Mutating a minibinder against a Novosphingobium PilZ domain protein

The target is a PilZ domain-containing protein from Novosphingobium. The site is a surface of strands and adjoining loops, and the binder is a helical miniprotein of 77 residues. Nothing here is measured: all structures and binding effects are computed predictions.

The target sequence is: MTTKSPQDIYELAAQEDRSAIRQRISIPAGFRASGTKGFQTAVRDLSLSGFSATAISRIPPRTMCWLTLPEMEALPARVIWWEDGLVGCAFEQLLNPTVLETVLARWRSQGSAPGN

The starting design is: NPEPPLTLPELLDAARRDPRARPQERALRRSLRRVARSGLSRAEKRERRRRLVRNYIELLYVNGFHRLARRAVGLAR

Structure prediction before any mutation:
Amino acid sequence: MTTKSPQDIYELAAQEDRSAIRQRISIPAGFRASGTKGFQTAVRDLSLSGFSATAISRIPPRTMCWLTLPEMEALPARVIWWEDGLVGCAFEQLLNPTVLETVLARWRSQGSAPGN
Amino acid sequence: NPEPPLTLPELLDAARRDPRARPQERALRRSLRRVARSGLSRAEKRERRRRLVRNYIELLYVNGFHRLARRAVGLAR
């Protein structure tokens, strides 16, 4: 079966856009910024190079931090930005792609924010 | 057995009573005040407040405050 018509491509793109708008990941993880005790957070975005996670207190850019994904050792990172209770960080080293894929697959289906 | 939904003041009061939740509750109050005092439009203030509250509820949930978070979910809509 082929879906090469311009209208079909548009419908597929709109479908994926709606899904991205509704669905975000929510991975429970340990997060600690340098000089603090750390806390359990929810990772909202995760990639090879970085992540975003919930943090109600502002954390200055360039702050060293550590993310502990479930069943993994702490991963060193550095804060890039903070906005509206969300912190964005870059890992010191890229994640292993197989590890990233495994984590995303586990949490993509059921790791959404609280609610119905 | 479901409990009635919380208002925002009730959520903050409940969080203030628990020493494990209190620092994040204080941080939320601070951020909400910053939004309220900003020069943003009314619509932008509502959206930023909604995002802050949503993020706070999620943080409560992953830190083990499940009942409190569930009662507050409607505040983030």

The target's strands present Phe39, Gln40, Thr41, Ala42, Arg44, Thr54, Trp82 and Glu83, and its loops add Arg24, Ser26, Ile56, Ser57, Asp84 and Gly85. The binder lays its third helix across this surface, with its second helix alongside. Each mutation below is made in the binder, starting from the best design so far.

Let's talk about Asn55Gln. It is predicted to hurt binding. Asn55, on the third helix, hydrogen-bonds to the target's Arg44 and to the backbone of its Asp84. Glutamine keeps the Arg44 bond but trades the backbone bond for one to target Thr54. Elsewhere, salt bridges from binder Arg48 to target Glu83 and from binder Glu58 to target Arg44 disappear, so the extra methylene may nudge the helix out of place. The starting design stays.

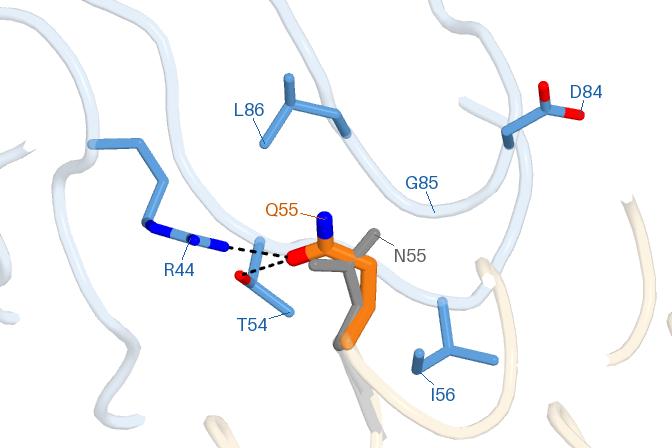
Asn55Gln, with the old side chain gray, the new one orange, and target residues including Arg44, Thr54 and Asp84 blue. Each close-up shows one of several predicted models, with close polar atoms joined by dashes; the text follows the consensus of the predictions, so the two can differ.

The binder is changed by Glu58Asn. What follows for predicted binding is a severe impairment. Glu58, on the third helix, forms a salt bridge with the target's Arg44, hydrogen-bonds to its Ser26 and rests against its Ala42. Asparagine is shorter and neutral, so it cannot form that bridge. The design has no reliable pose from which to read new contacts, and it is dropped.

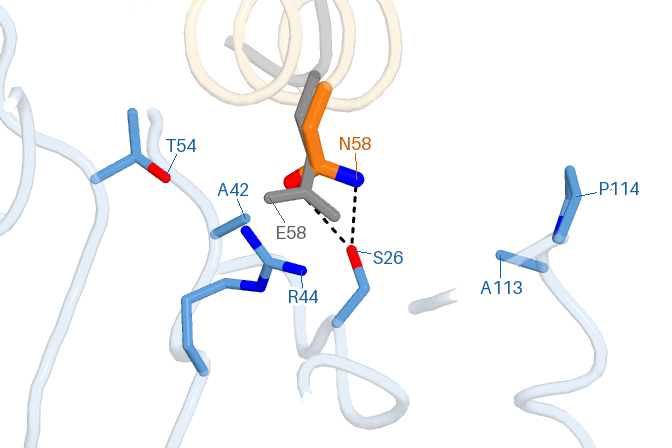
Glu58Asn beside target Ser26, Ala42 and Arg44.

Were the binder to take on Arg48Trp, the expected result would be a large loss of binding. Arg48, earlier on the same helix, pairs its positive charge with the target's Glu83 and Asp84. Tryptophan offers these acids a bulky, uncharged ring, which may be why this design cannot be placed on the target with confidence. Arginine stays.

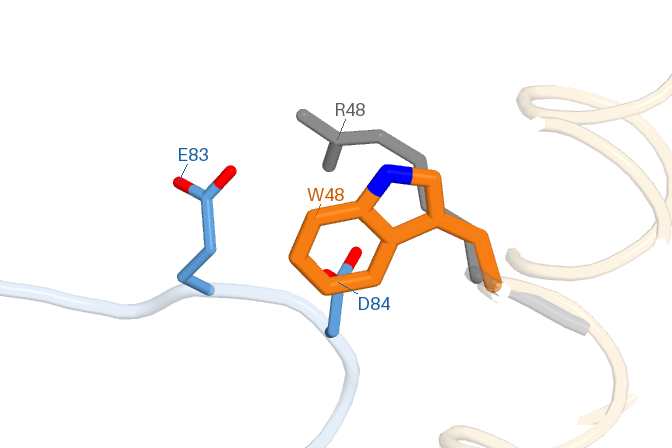
Arg48Trp, laid onto the earlier design's pose, beside target Glu83 and Asp84.

The computed verdict on Arg48Tyr with Val73Thr is a large loss of binding. Tyrosine also removes the charge facing target Glu83 and Asp84, while Val73, on the binder's fourth helix, has no steady target contact to lose. No trustworthy pose emerges. The missing arginine is the likelier cause, though the pair does not isolate it, and neither mutation is kept.

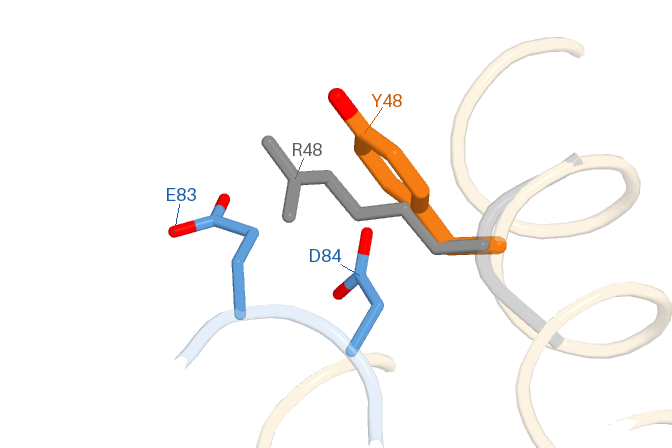
Arg48Tyr, laid onto the earlier design's pose, with target Glu83 and Asp84.

Leu59Tyr with Val62Thr yields a binder predicted to grip the target far less firmly than the best design so far. Both sit on the third helix. Leu59 nestles against target Phe39 and Thr41, whereas tyrosine only grazes target Gln40 and Thr54. Threonine keeps valine's contacts with target Thr41 and Ala42 but loses Gln40, and binder Gln24 now meets target Ile56. Poor ring fit or added polarity could be responsible, and both mutations are discarded.

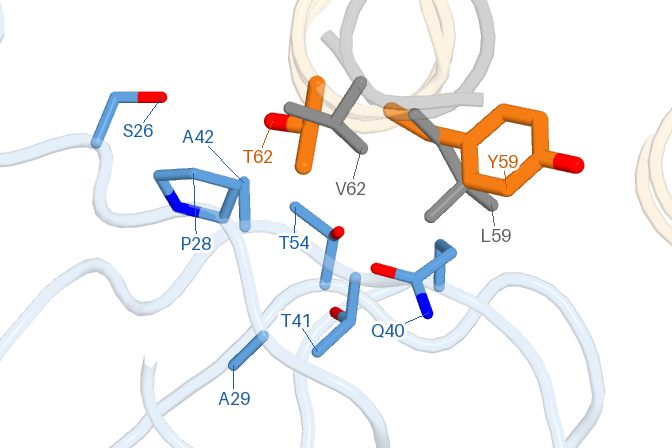
Leu59Tyr and Val62Thr with target Gln40, Thr41, Ala42 and Thr54.

Of the best design so far and a design carrying Leu59Ile and Asn63Glu, the better predicted binder is the former, by far. Asn63, on the third helix, donates a hydrogen bond to the backbone of target Gln40, something a charged glutamate cannot do. Isoleucine, meanwhile, changes the shape presented to target Phe39 and Thr41. The new pose is too uncertain to interpret, and either mutation could be at fault.

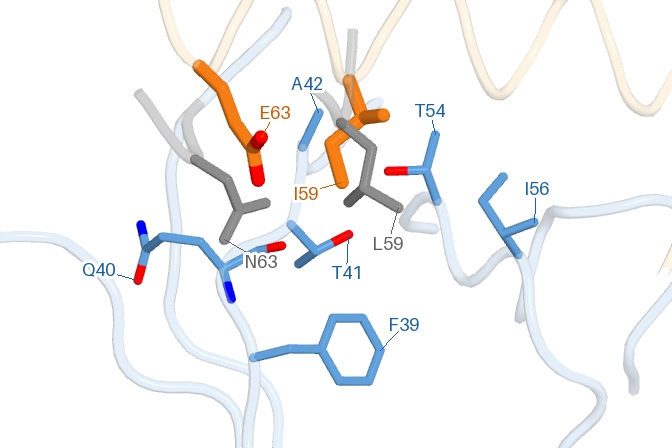
Leu59Ile and Asn63Glu near target Phe39, Gln40 and Thr41.

Let's talk about Val35Ile with Val73Ala. The pair is predicted to help binding. Position 35 lies on the binder's second helix and position 73 on its fourth, and neither touches the target steadily before or after. The contacts therefore do not explain the gain, although the helices may settle together differently. Both mutations are carried forward in the new best design so far.

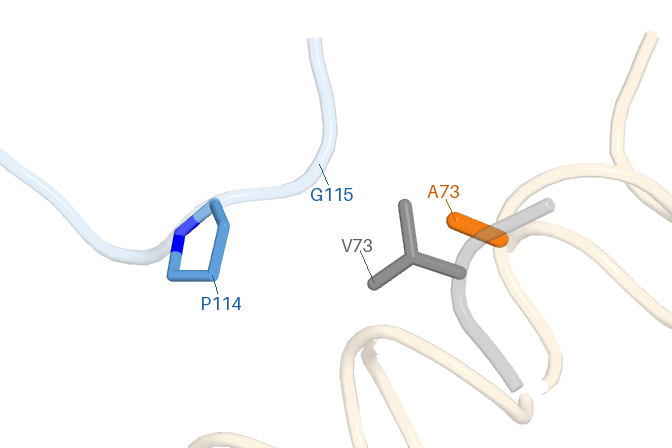
Val73Ala with target Pro114 and Gly115.

The binder is next changed by Tyr56Leu, and modelled binding is severely impaired. On the third helix, Tyr56 leans on the target's Ile56, and leucine does too, so the contacts leave the loss unexplained. The broad ring may cover that loop better or help brace the binder itself. Tyrosine stays.

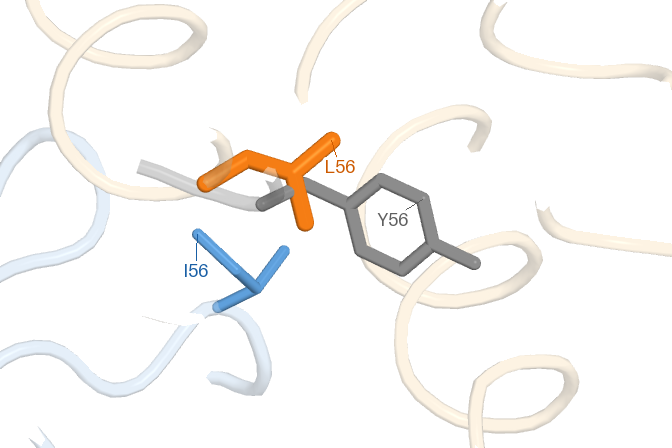
The binder's Tyr56Leu beside the target's Ile56.

Were the binder to take on Asn55Asp, the predicted result would be a large loss of binding. Aspartate has nearly asparagine's shape, and its charge might seem to suit target Arg44. However, it lacks the amide that can donate a hydrogen bond to the backbone of target Asp84, and it brings a negative charge near that acid. Either could explain why no dependable pose is found. Asparagine stays.

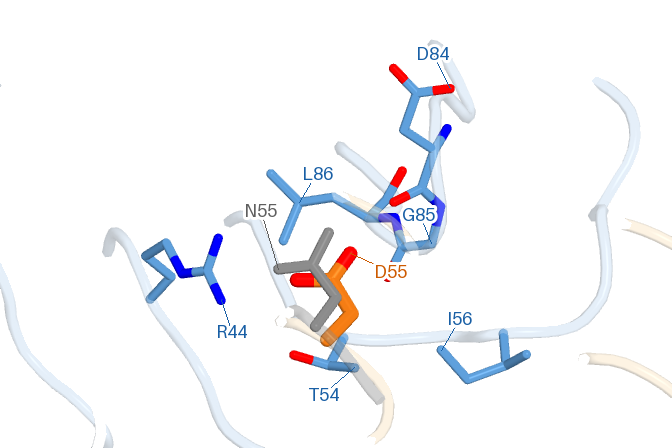
Asn55Asp, laid onto the earlier design's pose, among target Arg44, Asp84 and Gly85.

The computed verdict on Leu59Tyr with Asn63Ser is a loss of binding. Leucine's packing against target Phe39, Thr41 and Thr54 gives way to glancing contact with Gln40 and Thr54. The short serine still touches target Gln40 but misses its backbone hydrogen bond, and binder Gln24 again picks up target Ile56. Both mutated positions give something up, so neither takes sole blame, and neither change is kept.

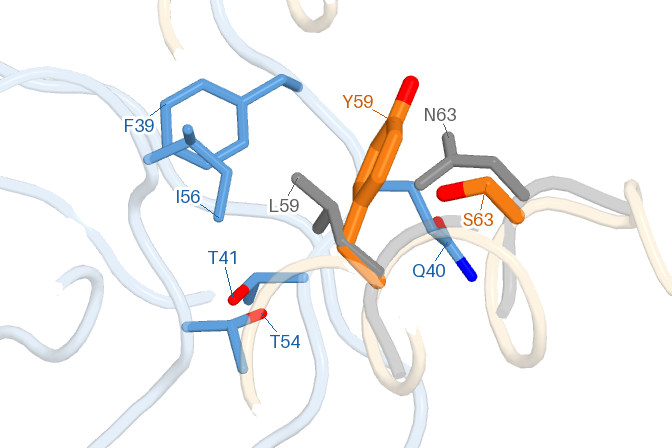
Leu59Tyr and Asn63Ser with target Phe39, Gln40, Thr41 and Thr54.

Glu58Gln yields a binder expected to hold the target far less firmly. In the best design so far, Glu58 hydrogen-bonds to target Ser26 and Thr54 and bridges to Arg44. Glutamine merely brushes the target's Ser26, Ala42 and Arg44. Because it preserves glutamate's length, this rejected design points more clearly than Glu58Asn to a need for the charged carboxylate.

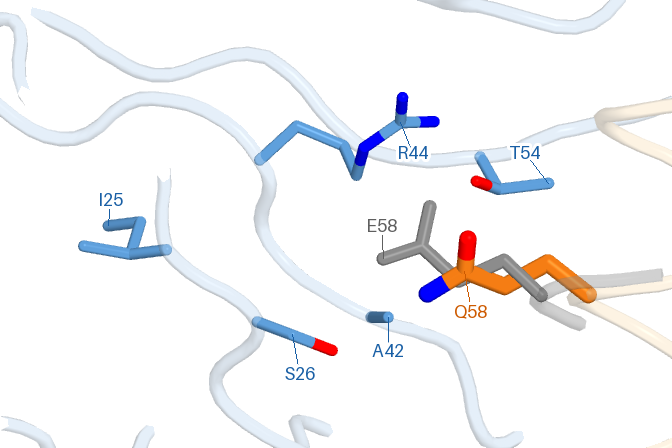
Glu58Gln facing target Ser26, Ala42, Arg44 and Thr54.

Between the best design so far and its Gln24Phe variant, the better predicted binder is the former. Gln24, on the second helix, only skims target Phe39 and Ile56. Phenylalanine settles against Phe39, which looks like a sensible aromatic pairing, so the contacts do not account for the loss. An added contact need not make a better design.

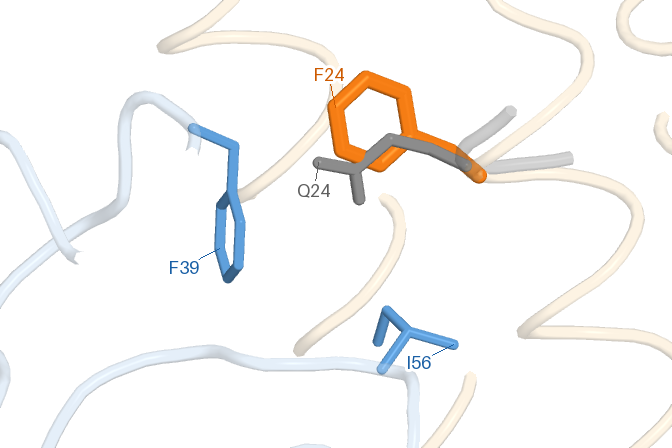
Gln24Phe near target Phe39 and Ile56.

Let's talk about Leu59Ile on its own. It is predicted to hurt binding. Isoleucine keeps target Thr54 and reaches target Ile56, but lets go of Phe39 and Thr41. The two side chains are equal in size and similarly hydrophobic, so shape probably matters: isoleucine branches closer to the backbone. Leucine stays.

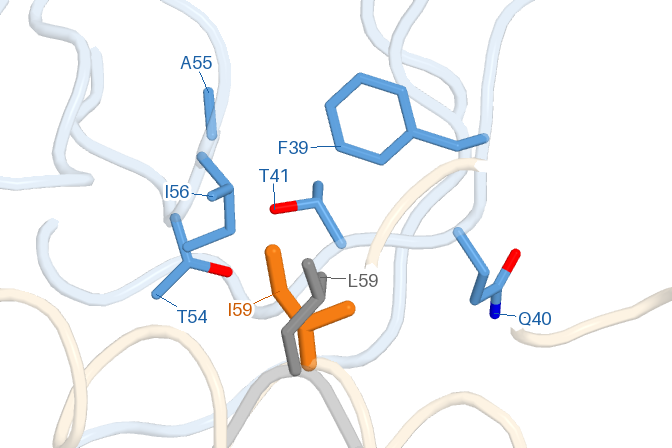
Leu59Ile among target Phe39, Thr41, Thr54 and Ile56.

The binder is changed by Arg51Tyr. What follows is a steep fall in predicted binding. Arg51, on the third helix, both lies against target Asp84 and forms a salt bridge with it. Tyrosine preserves the touch without the bridge, suggesting that charge is what counts at this acidic loop. The mutation is dropped.

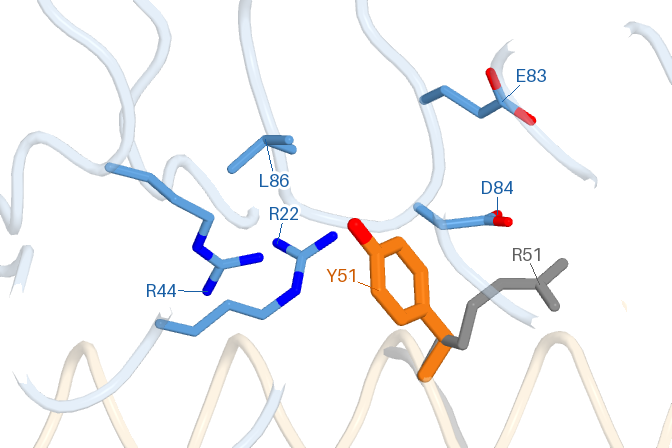
Arg51Tyr, with the old binder laid onto the new pose, near target Arg44, Glu83 and Asp84.

Were the binder to take on Gln24Tyr, the modelled result would be a large loss of binding. Tyrosine turns a light touch on target Ile56 into fuller contact, but binder Ala27, Leu28 and Leu59 lose their respective contacts with target Ser57, Ile56 and Thr41. The ring may make room for itself at its neighbours' expense. Neither aromatic tried here improves on glutamine, which stays.

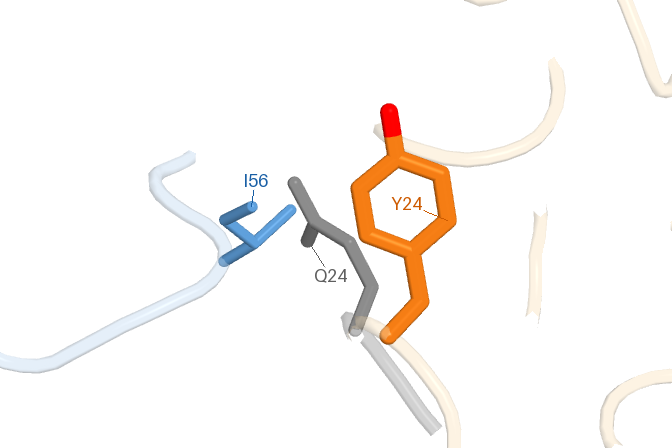
Gln24Tyr, with the old binder laid onto the new pose, beside target Ile56.

The computed verdict on Asn55Asp with Tyr56Phe is a large loss of binding. Phenylalanine retains the ring that meets target Ile56, but aspartate again removes the amide facing the target's Asp84 backbone, and the pose is unreliable. Since Asn55Asp is very damaging alone, this design says little about the tyrosine hydroxyl. Both mutations are discarded.

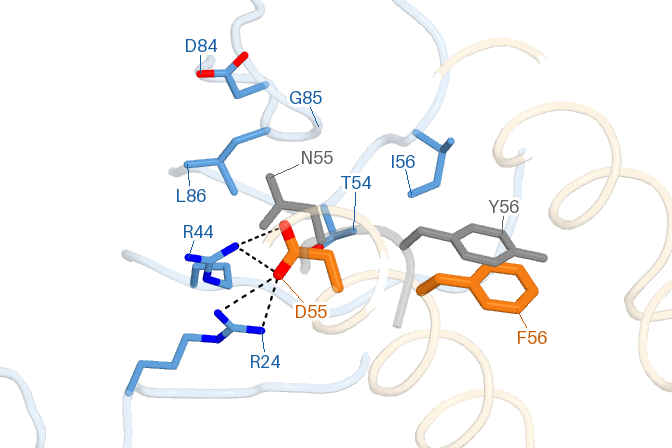
Asn55Asp and Tyr56Phe with target Arg44, Ile56 and Asp84.

Leu52Lys with Tyr56Val yields a binder predicted to grip far less firmly. Leu52, on the third helix, rests on target Ile56 and Asp84, and binder Tyr56 shares that isoleucine. A charged lysine and a small valine plausibly strip away its hydrophobic cover, but no credible pose is available to show this, and their effects cannot be separated. Neither is kept.

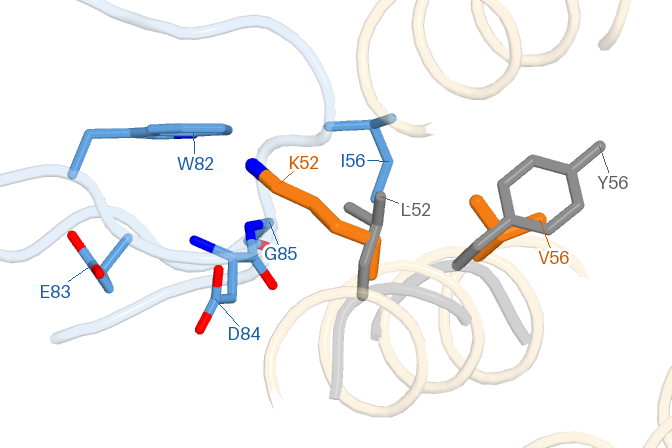
Leu52Lys and Tyr56Val, laid onto the earlier design's pose, near target Ile56, Trp82 and Asp84.

Of the best design so far and its Ser31Gln variant, the better predicted binder is the variant. Ser31, on the second helix, hydrogen-bonds to the backbone of target Ile56. The longer glutamine gives up that bond and lies against target Trp82. Binder Val62 also gains contact with target Pro28 and a backbone hydrogen bond to target Gln40, so the benefit may come partly from a small reseating of the binder. This mutation is kept.

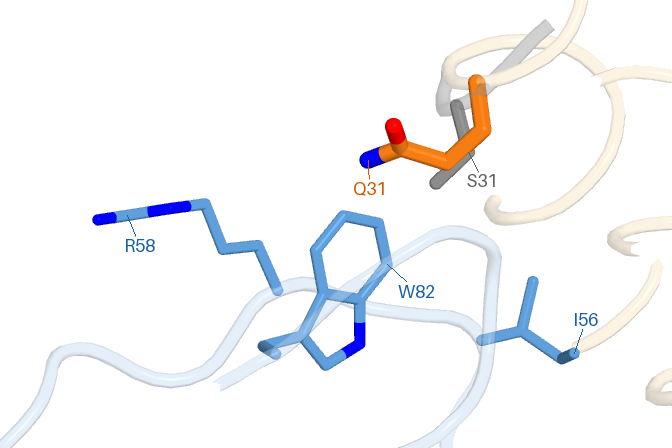
Ser31Gln with target Ile56, Arg58 and Trp82.

The best design overall carries Ser31Gln, Val35Ile and Val73Ala, and it is predicted to bind far better than the start, with a confidently modelled interface.

Its sequence is: NPEPPLTLPELLDAARRDPRARPQERALRRQLRRIARSGLSRAEKRERRRRLVRNYIELLYVNGFHRLARRAAGLAR

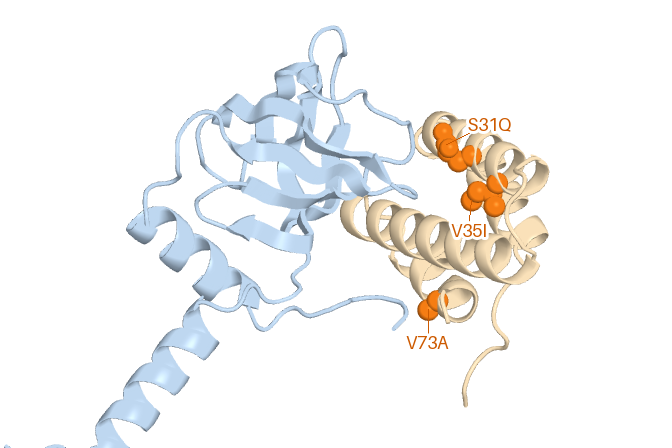
The final complex, with the target pale blue, the binder pale orange, and side chains that differ from the start as orange spheres.

Against this target, the predictions favor a binder whose third helix matches the site's charges. They favor arginine at binder positions 48 and 51, facing target Asp84, and glutamate at 58, facing target Arg24, Ser26 and Arg44. Between them, position 55 does best with asparagine, a short neutral amide linking target Arg44 and the Asp84 backbone. Binder Arg54 remains close to target Arg24 and Arg44, a possible repulsion that no design tests.

Around this polar core, the predictions favor leucine at binder position 59, over target Phe39, Thr41 and Thr54, and tyrosine at 56, against target Ile56. Binder Leu52, Val62 and Asn63 look worth keeping, though they are only mutated in pairs, and binder Ile57 and Tyr61 add untested contacts around target Pro114. Glutamine at 31, long enough to reach target Trp82, is favored, as is the binder's Ile35 and Ala73 combination. The predictions argue against removing the charge at binder positions 48, 51 or 58, lengthening or acidifying 55, shrinking 56, reshaping 59, or putting an aromatic ring at 24.